The target is a DsrE family protein from Sporomusaceae.

Target sequence: MLKAVLHVDEPIKWQLTLANTENLIADVGLENVTLEIIANAAAVKIFGSTESEVASVIEKMKELSNHNVKIIACRNALRANAINEDTLPSYITVVPAGITRIIKKQSEGYSYVKP

Starting binder sequence: GRLERIKSELEALIETEFERKFKANPPKSPRAAKRIINRVWDLAEAFVDAAFIGKSQEERAAISDASDEAMDAGTKRIEEILDEYLRREGLRNQ

Predicted structure:
């Protein structure tokens, strides 16, 4: 069982992060991974964007969440970017502080990956 | 065992708190529904934090696996309930 937390802190890293997640699943098999994607800092701006390219990223997030990949947004980062957490898709989990979640997951045996 | 108890208690917590908040203020929009979900997750996170107190790294990894399963099951159940409710009421996610 491979367990990983993937950390996204810039909006431009979303597509790479999602692609890395898909490649990991394809290489190891969905039943053999447990994955979280944690967005903090400017990466959360994607949730407030109306740009058309964002729609494809959001759709991929939904697909991954349907396969038990947990997608997490930092509340502090959302607030810092004037994004109301109540507007996020239902499958996005919100935690008080992304950095705390990253540290906690590593203490739980998750590997840290920063694409 | 203890892991099964943690999993079942967390599942019950998520379902109970969601149902209580839902009955008290049935959501009239996807945004209002997400607000309820966010509050339930705050409670679930606190439960998991409490379960980790005084545990070794190996114990925390096992508790993490059990809690991840419970939270995944809870999310799925809540989404099913909300999808049916919002569809029946003519409301939907934006």
């Amino acid at each position: 069982m491979l367990k990983a937390v993937l950390h996204v802190d810039e909006p431009i890293k979303w597509q790479l992060t999602l692609a890395n997640t898909e490649n990991l699943i394809a290489d190891v098999g969905l039943e053999n991974v447990t994955l979280e994607i944690i967005a903090n800092a400017a990466a959360v701006k994607i949730f407030g964007s109306t740009e058309s390219e964002v729609a494809s990223v959001i759709e991929k997030m939904k697909e991954l969440s349907n396969h038990n990949v947990k997608i997490i947004a930092c509340r502090n980062a959302l607030r810092a970017n004037a994004i109301n957490e109540d507007t996020l898709p239902s499958y996005i989990t919100v935690v008080p502080a992304g950095i705390t979640r990253i540290i906690k997951k590593q203490s739980e045996g998750y590997s840290y990956v920063k694409p | 065992g203890r892991l099964e108890r943690i999993k079942s208690e967390l599942e019950a917590l998520i379902e109970t708190e969601f149902e209580r908040k839902f009955k008290a203020n049935p959501p009239k929009s996807p945004r209002a529904a997400k607000r309820i979900i966010n509050r339930v997750w705050d409670l679930a996170e606190a439960f998991v934090d409490a379960a980790f107190i005084g545990k070794s790294q190996e114990e925390r990894a096992a508790i993490s696996d059990a809690s991840d399963e419970a939270m995944d099951a809870g999310t799925k159940r809540i989404e099913e309930i909300l999808d049916e409710y919002l569809r029946r009421e003519g409301l939907r996610n934006q």

Every structure and binding outcome described here is a computational prediction, not a measurement.

The first design carries D49Y, in the binder's second helix, and predicted binding goes down sharply. Asp49 forms a salt bridge with the target's Lys104, whereas the tyrosine variant has no reliable docked arrangement. Trading a small, negative side chain for a bulky, neutral ring plausibly removes an attraction the complex depends on. The starting sequence remains the working design.

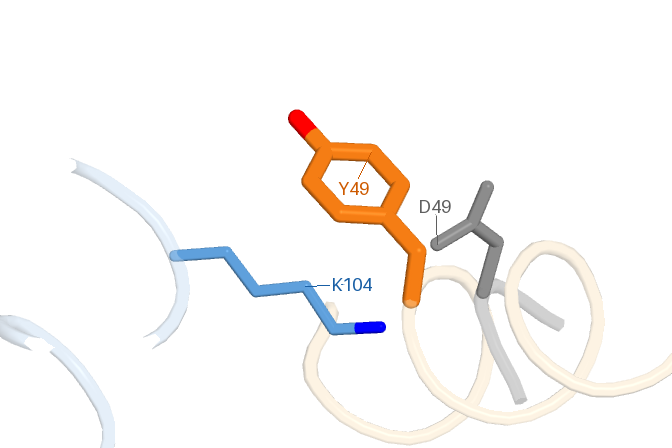
D49Y beside the target's Lys104, with the old side chain in gray, the new one in orange and target residues in blue. Here and below, any dashes link polar atoms that lie close in one sampled model; the text goes by what most predictions agree on, which may be fewer bonds.

After E45M, one turn earlier in that helix, the predicted affinity is much higher. Glu45 makes salt bridges with the target's Arg101 and Lys104; methionine gives these up and rests against Val95, on a target strand. Exposed salt bridges compete with water, so covering a nonpolar side chain may be worth more here. This variant becomes the working design.

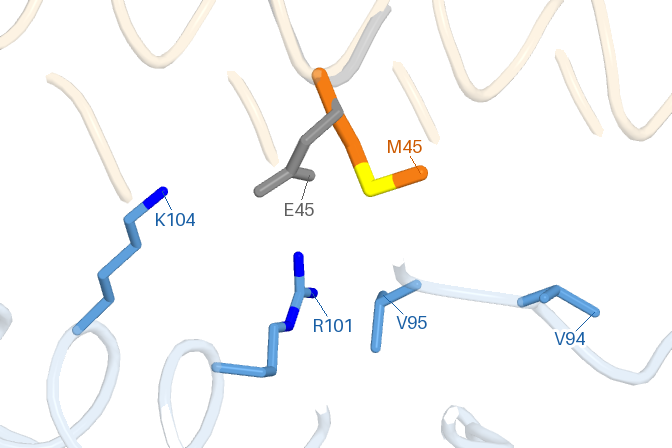
E45M with the target's Val94, Val95, Arg101 and Lys104.

The model suggests that R35F/R39K, also in the second helix, leaves affinity far lower than before. The binder's Arg35 lies against the target's Asp86, and its Arg39 pairs with Glu85 while sitting near the like-charged Arg75. The variant cannot be placed with confidence. Both edits alter how the binder meets this acidic patch, so this design alone cannot divide the blame. Neither is kept.

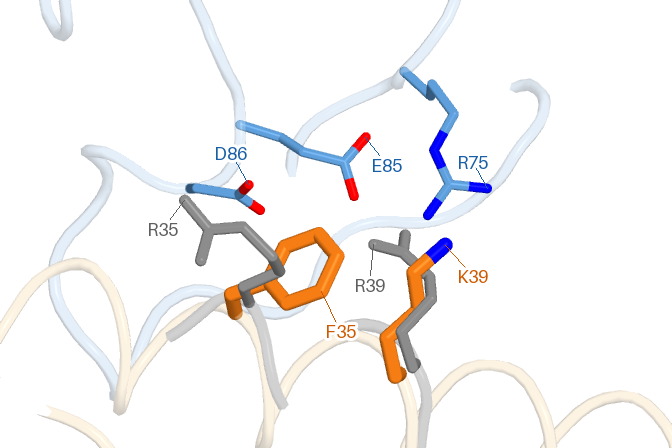
R35F/R39K, superimposed on the earlier design's pose, with the target's Arg75, Glu85 and Asp86.

Per the model, R39K alone probably impairs recognition of the target. Lysine keeps the positive charge but finds no lasting partner, so the salt bridge to the target's Glu85 disappears. Arginine's longer reach and broad guanidinium group seem to matter. The drop is smaller than with R35F/R39K, suggesting that Phe35 adds a cost of its own. Arg39 stays.

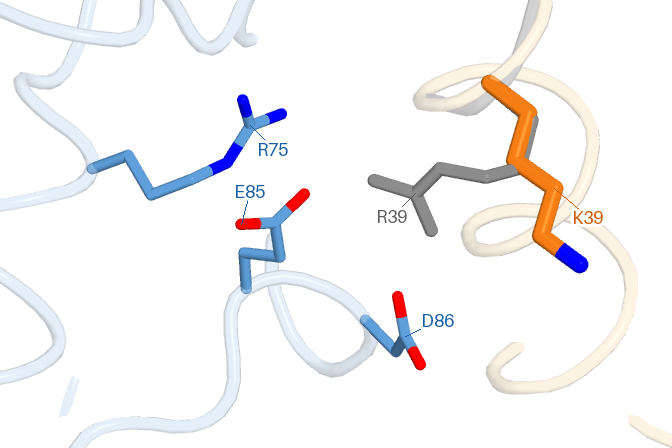
R39K with the target's Arg75, Glu85 and Asp86.

Should the binder carry K34R, its affinity is predicted to fall steeply. Lys34, in the second helix, nestles against the target's Asp86, Leu88, Pro89 and Ser90 and donates a hydrogen bond to the backbone of Ile92. Arginine yields no dependable pose. The charge is unchanged, so the likely issue is how the wider tip fits this loop. The edit is dropped.

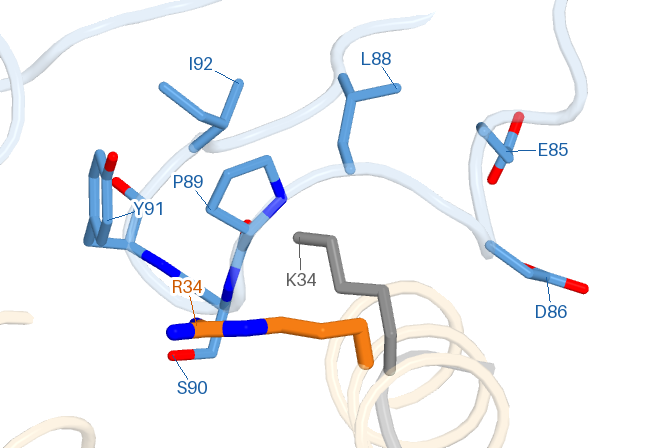
K34R, overlaid on the earlier design's pose, with the target's stretch from Glu85 to Ile92.

With F52M, farther along the second helix, binding is expected to increase relative to the working design. Both side chains lean on the target's Glu108, and the binder's Lys34 loses its contact with Pro89, so the contacts do not explain the gain. A flexible chain may simply settle against glutamate more comfortably than a rigid ring. Met52 joins the working design.

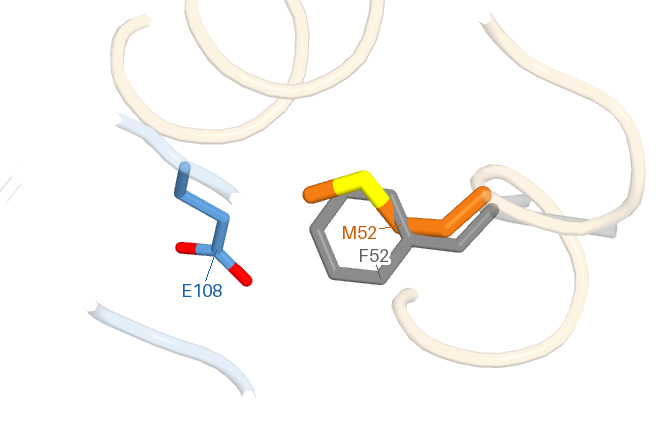
F52M beside the target's Glu108.

When K34R is tried on this new background, predicted binding goes down sharply. This time there is a pose to inspect. Arginine keeps the hydrogen bond to the target's Ile92 backbone and adds another to that of Ser90, but loses lysine's packing on Leu88. The binder's Lys76 also lets go of the target's Asn68. An extra hydrogen bond apparently cannot make up for a poorer fit, and Lys34 stays.

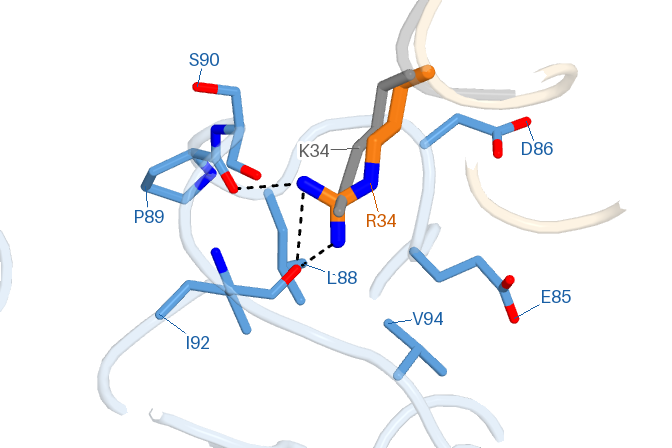
K34R with target residues including Asp86, Leu88, Ser90 and Ile92.

After K76F, in the binder's third helix, the computed affinity is about the same. Lys76 hydrogen-bonds to the target's Asn68, while phenylalanine makes no persistent contact. That bond therefore seems to contribute little, and the working design is unchanged.

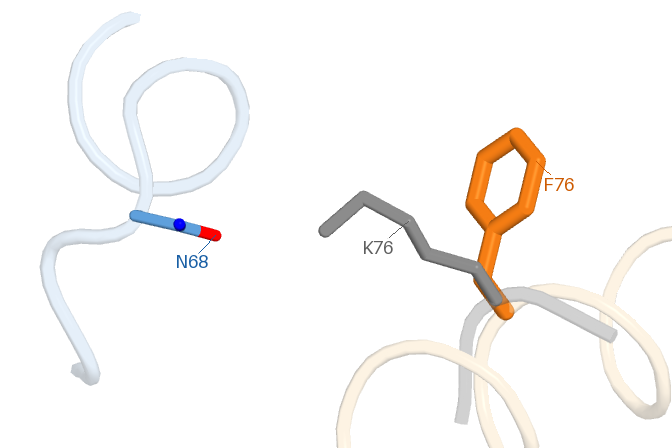
K76F near the target's Asn68.

The model suggests that D42S leaves affinity much lower than before. Asp42, in the second helix, forms a salt bridge with the target's Arg75, and with serine no convincing complex emerges. Serine is shorter and uncharged, so it probably leaves Arg75 without a counter-charge close to the binder's own Arg39. Asp42 is retained.

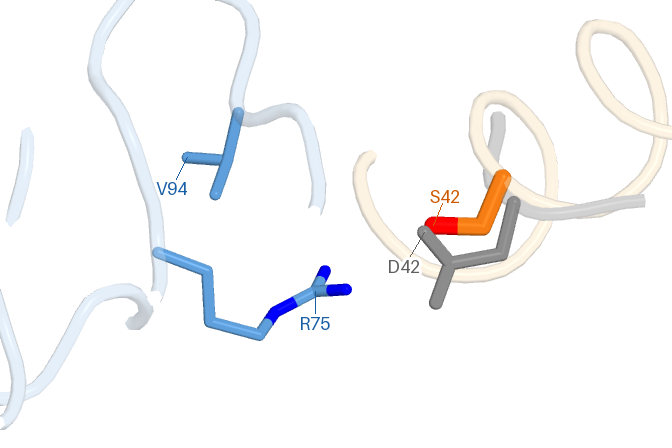
D42S, placed on the earlier design's pose, with the target's Arg75 and Val94.

Per the model, D42N/R60Q probably impairs recognition severely. Asparagine removes the charge facing the target's Arg75, while glutamine replaces a third-helix arginine that hydrogen-bonds to Ser107 and packs against Ser107 and Glu108. The variant has no trustworthy pose, and either edit could be responsible. Both are discarded.

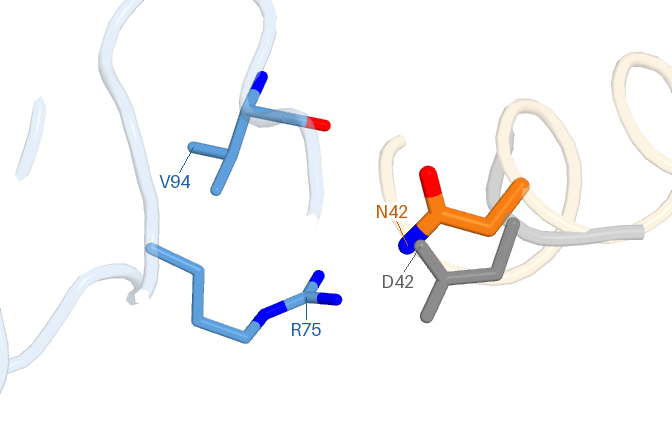
D42N from D42N/R60Q, superimposed on the earlier design's pose, with the target's Arg75 and Val94.

Should the binder carry Q57K, in the third helix, its predicted affinity holds roughly steady. Gln57 only grazes the target's Gln106 and Ser107, and lysine brushes these and Gly109 just as lightly. Such a peripheral position probably gives a new charge little to work with. The working design keeps Gln57.

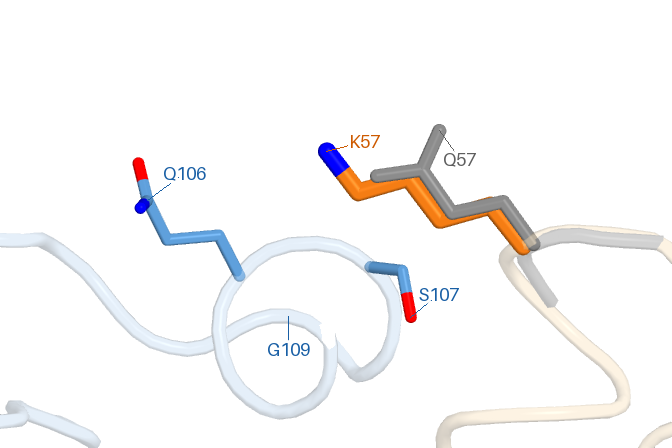
Q57K with the target's Gln106, Ser107 and Gly109.

With K76R, binding is expected to stay about level with the working design. Arginine preserves the charge but loses the hydrogen bond to the target's Asn68 and finds no stable replacement. Together with K76F, this suggests that the position is tolerant. The edit is not carried forward.

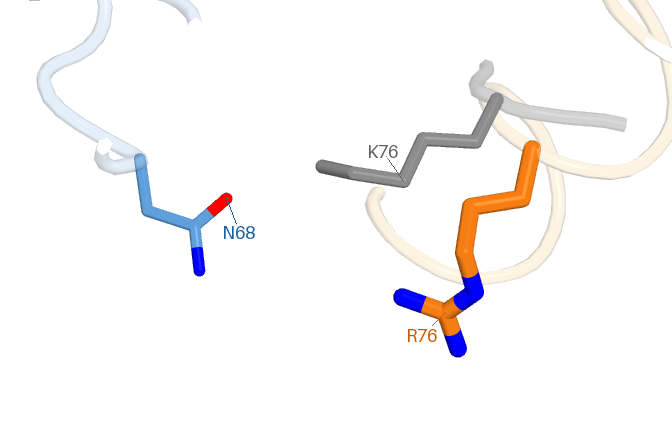
K76R near the target's Asn68.

The next design carries W41Q/S67A, and predicted binding goes up. Trp41, in the second helix, packs against the target's Thr93, whereas glutamine only skims Thr93 and Val94. Position 67, in the third helix, has no sustained target contact as serine or alanine. Elsewhere, the binder's Glu79 gains packing on the target's Ser90, and Lys76 loses its bond to Asn68. Shedding a bulky ring may let the binder settle differently, and alanine favors helices, but neither edit is tested alone. Both enter the working design.

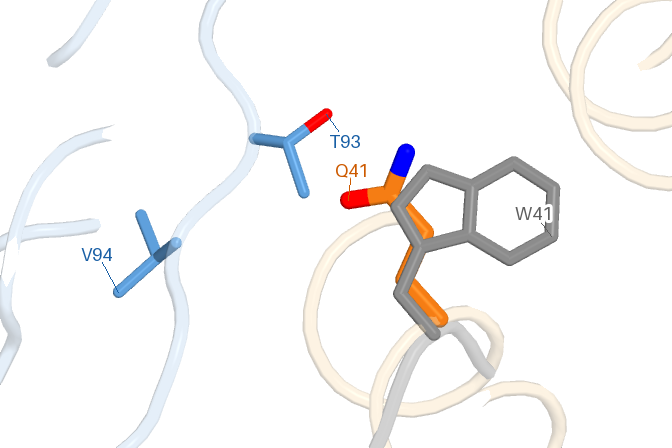
W41Q from W41Q/S67A, with the target's Thr93 and Val94.

After N38G/Q57N, the predicted affinity is far lower. Asn38, in the second helix, hydrogen-bonds to the target's Glu85 and Asp86, while Gln57 only brushes Gln106, Ser107 and Gly109. No reliable pose is found. Glycine cannot make those side-chain bonds and tends to loosen a helix, which makes it the likelier culprit, though the edits are not separated. Neither is adopted.

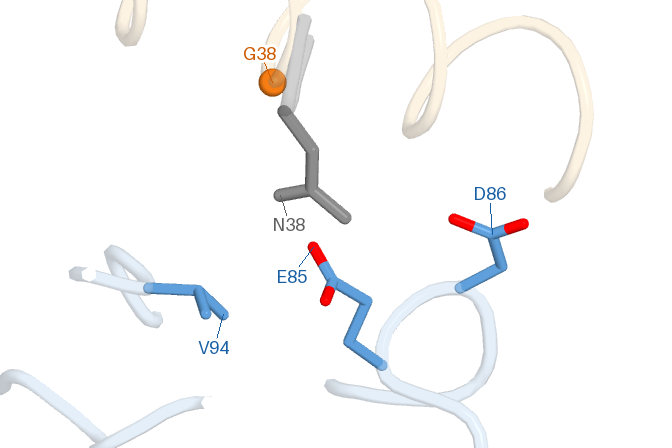
N38G from N38G/Q57N, with the target's Glu85, Asp86 and Val94.

The model suggests that S64P, in the third helix, leaves affinity far below that of the working design. Ser64 hydrogen-bonds to the target's Lys105 and Glu108; proline retains only the packing on Glu108. The binder's Met52 and Arg60 lose their hold on Glu108, Arg60 loses its bond to Ser107, and Asp65 moves near the like-charged Glu108. New salt bridges from the binder's Asp68 to Arg101 and Lys105 do not compensate. Proline lacks a backbone NH and probably distorts the helix, so Ser64 stays.

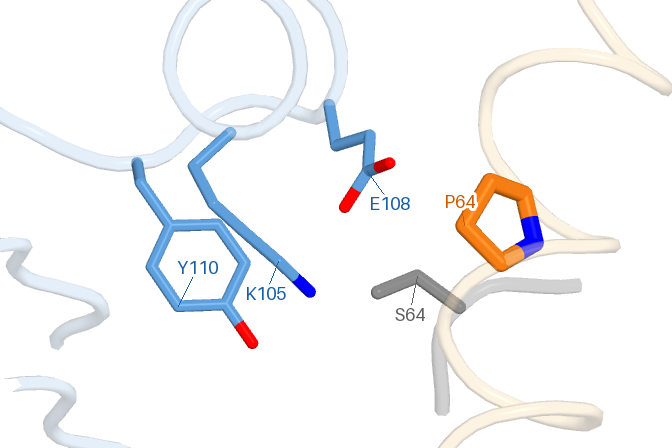
S64P with the target's Lys105, Glu108 and Tyr110.

Per the model, K34W/D42N probably weakens recognition greatly. Tryptophan packs on the target's Ser90 and Ile92 and keeps the Ile92 backbone bond, but gives up lysine's contacts with Asp86 and Leu88. Asn42 trades the Arg75 salt bridge for a hydrogen bond to the Val94 backbone. The binder's Asn38 also turns to that backbone, leaving Glu85 and Asp86. The second helix seems to lose its grip on the acidic patch, and the pair is set aside.

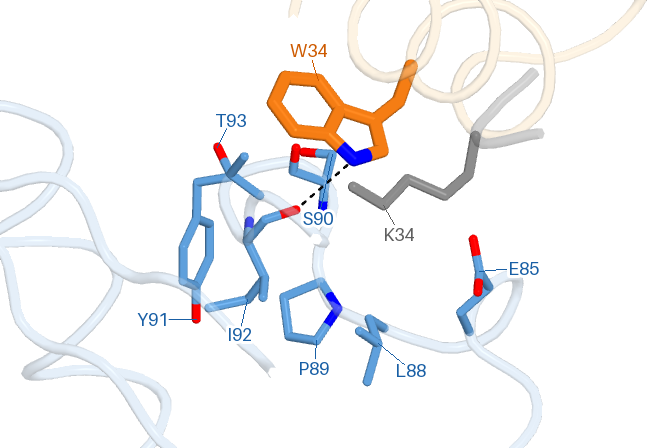
K34W from K34W/D42N, with target residues including Leu88, Ser90 and Ile92.

Should the binder carry D42N alone, its affinity is predicted to fall. Asparagine is nearly the same shape as aspartate, yet it only grazes the target's Arg75, Val94 and Pro96. The binder's Asn38 loses its bond to Asp86, and Arg39 its bridge to Glu85, although Lys34 gains a bond to the Ser90 backbone. The negative charge thus appears to hold a wider network together. The milder drop than with K34W/D42N implies that Trp34 adds its own penalty. Asp42 stays.

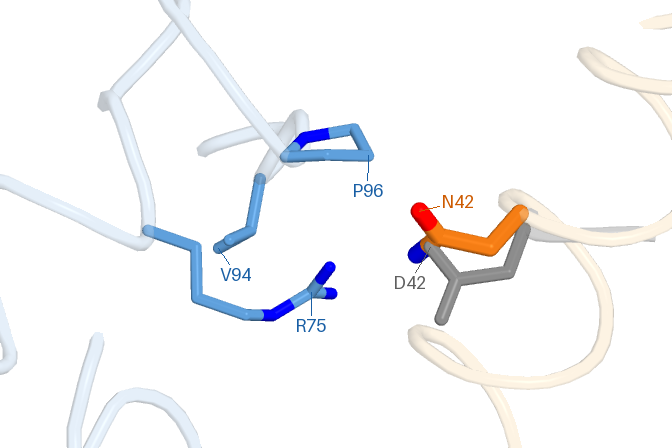
D42N with the target's Arg75, Val94 and Pro96.

With R31K/K34F, binding is expected to decrease greatly relative to the working design. Arg31, in the second helix, rests on the target's Asp86 and Thr87, beside the loop that Lys34 occupies. The variant cannot be docked with confidence. Phenylalanine cannot donate a side-chain hydrogen bond to the Ile92 backbone, and other replacements of Lys34 fare badly too, but R31K may contribute. Neither edit is kept.

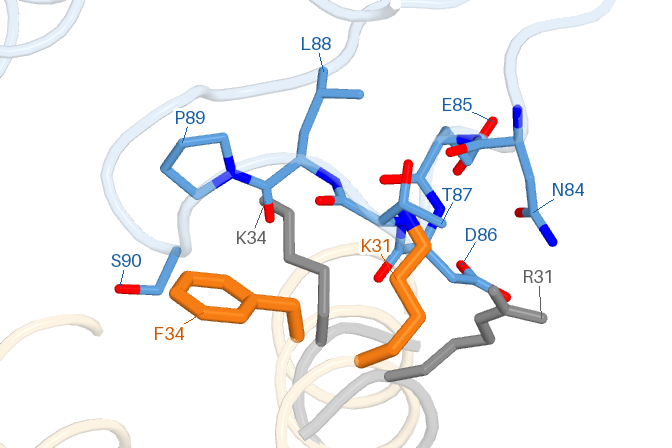
R31K/K34F, overlaid on the earlier design's pose, with the target's stretch from Asn84 to Ser90.

With R35K, predicted binding stays essentially where it is. Arg35 both packs against the target's Asp86 and forms a salt bridge with it, while lysine keeps only the packing. A long, positive side chain seems sufficient here even without the bridge. The working design is unchanged.

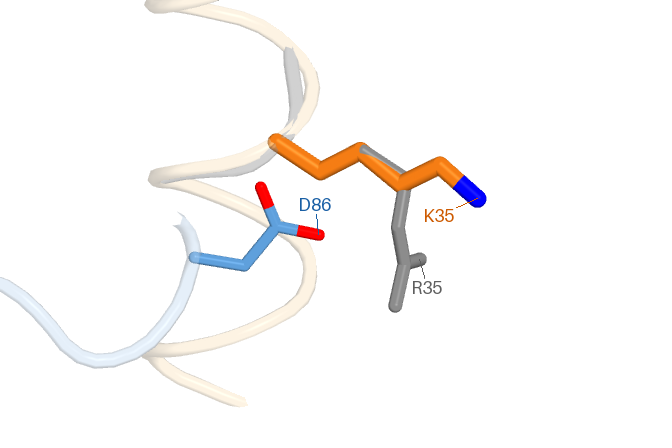
R35K beside the target's Asp86.

The best design overall carries W41Q/E45M/F52M/S67A. It has a confidently modelled interface and is predicted to bind far better than the starting binder.

Final sequence: GRLERIKSELEALIETEFERKFKANPPKSPRAAKRIINRVQDLAMAFVDAAMIGKSQEERAAISDAADEAMDAGTKRIEEILDEYLRREGLRNQ

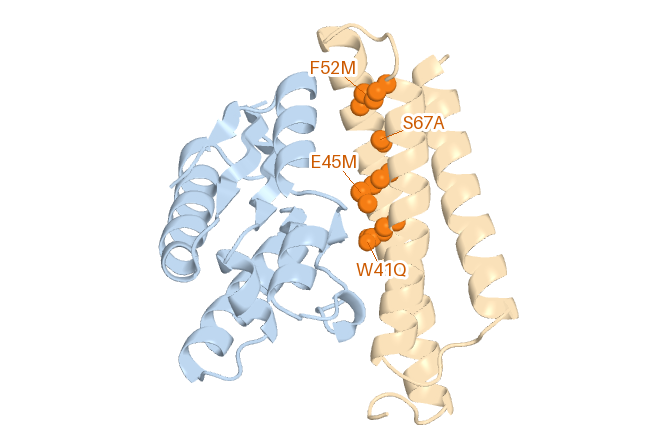
The final complex, with the target in pale blue, the binder in pale orange and side chains that differ from the start as orange spheres.

Against this target, the predictions favor a second helix with closely matched polar side chains: Lys34 reaching the target's Ile92 backbone, Arg39 pairing with Glu85, and a negative Asp42 and Asp49 facing Arg75 and Lys104. Asn38 probably belongs in this group through its bonds to Glu85 and Asp86. Methionine is favored at binder position 45, over the target's Val95, and at 52, against Glu108. Gln41 and Ala67 are supported only as a pair. In the third helix, the predictions favor Ser64 hydrogen-bonding to the target's Lys105 and Glu108, with Arg60 possibly helping nearby.

Binder positions 57 and 76 tolerate the single edits tried, and 35 accepts arginine or lysine. The predictions argue against neutralizing Asp42, putting aromatic rings at 34, 35 or 49, and placing proline, or probably glycine, within the contacting helices. They also caution against treating lysine and arginine as interchangeable: at 34 and 39, the shape of the side chain appears to matter even when its charge is preserved.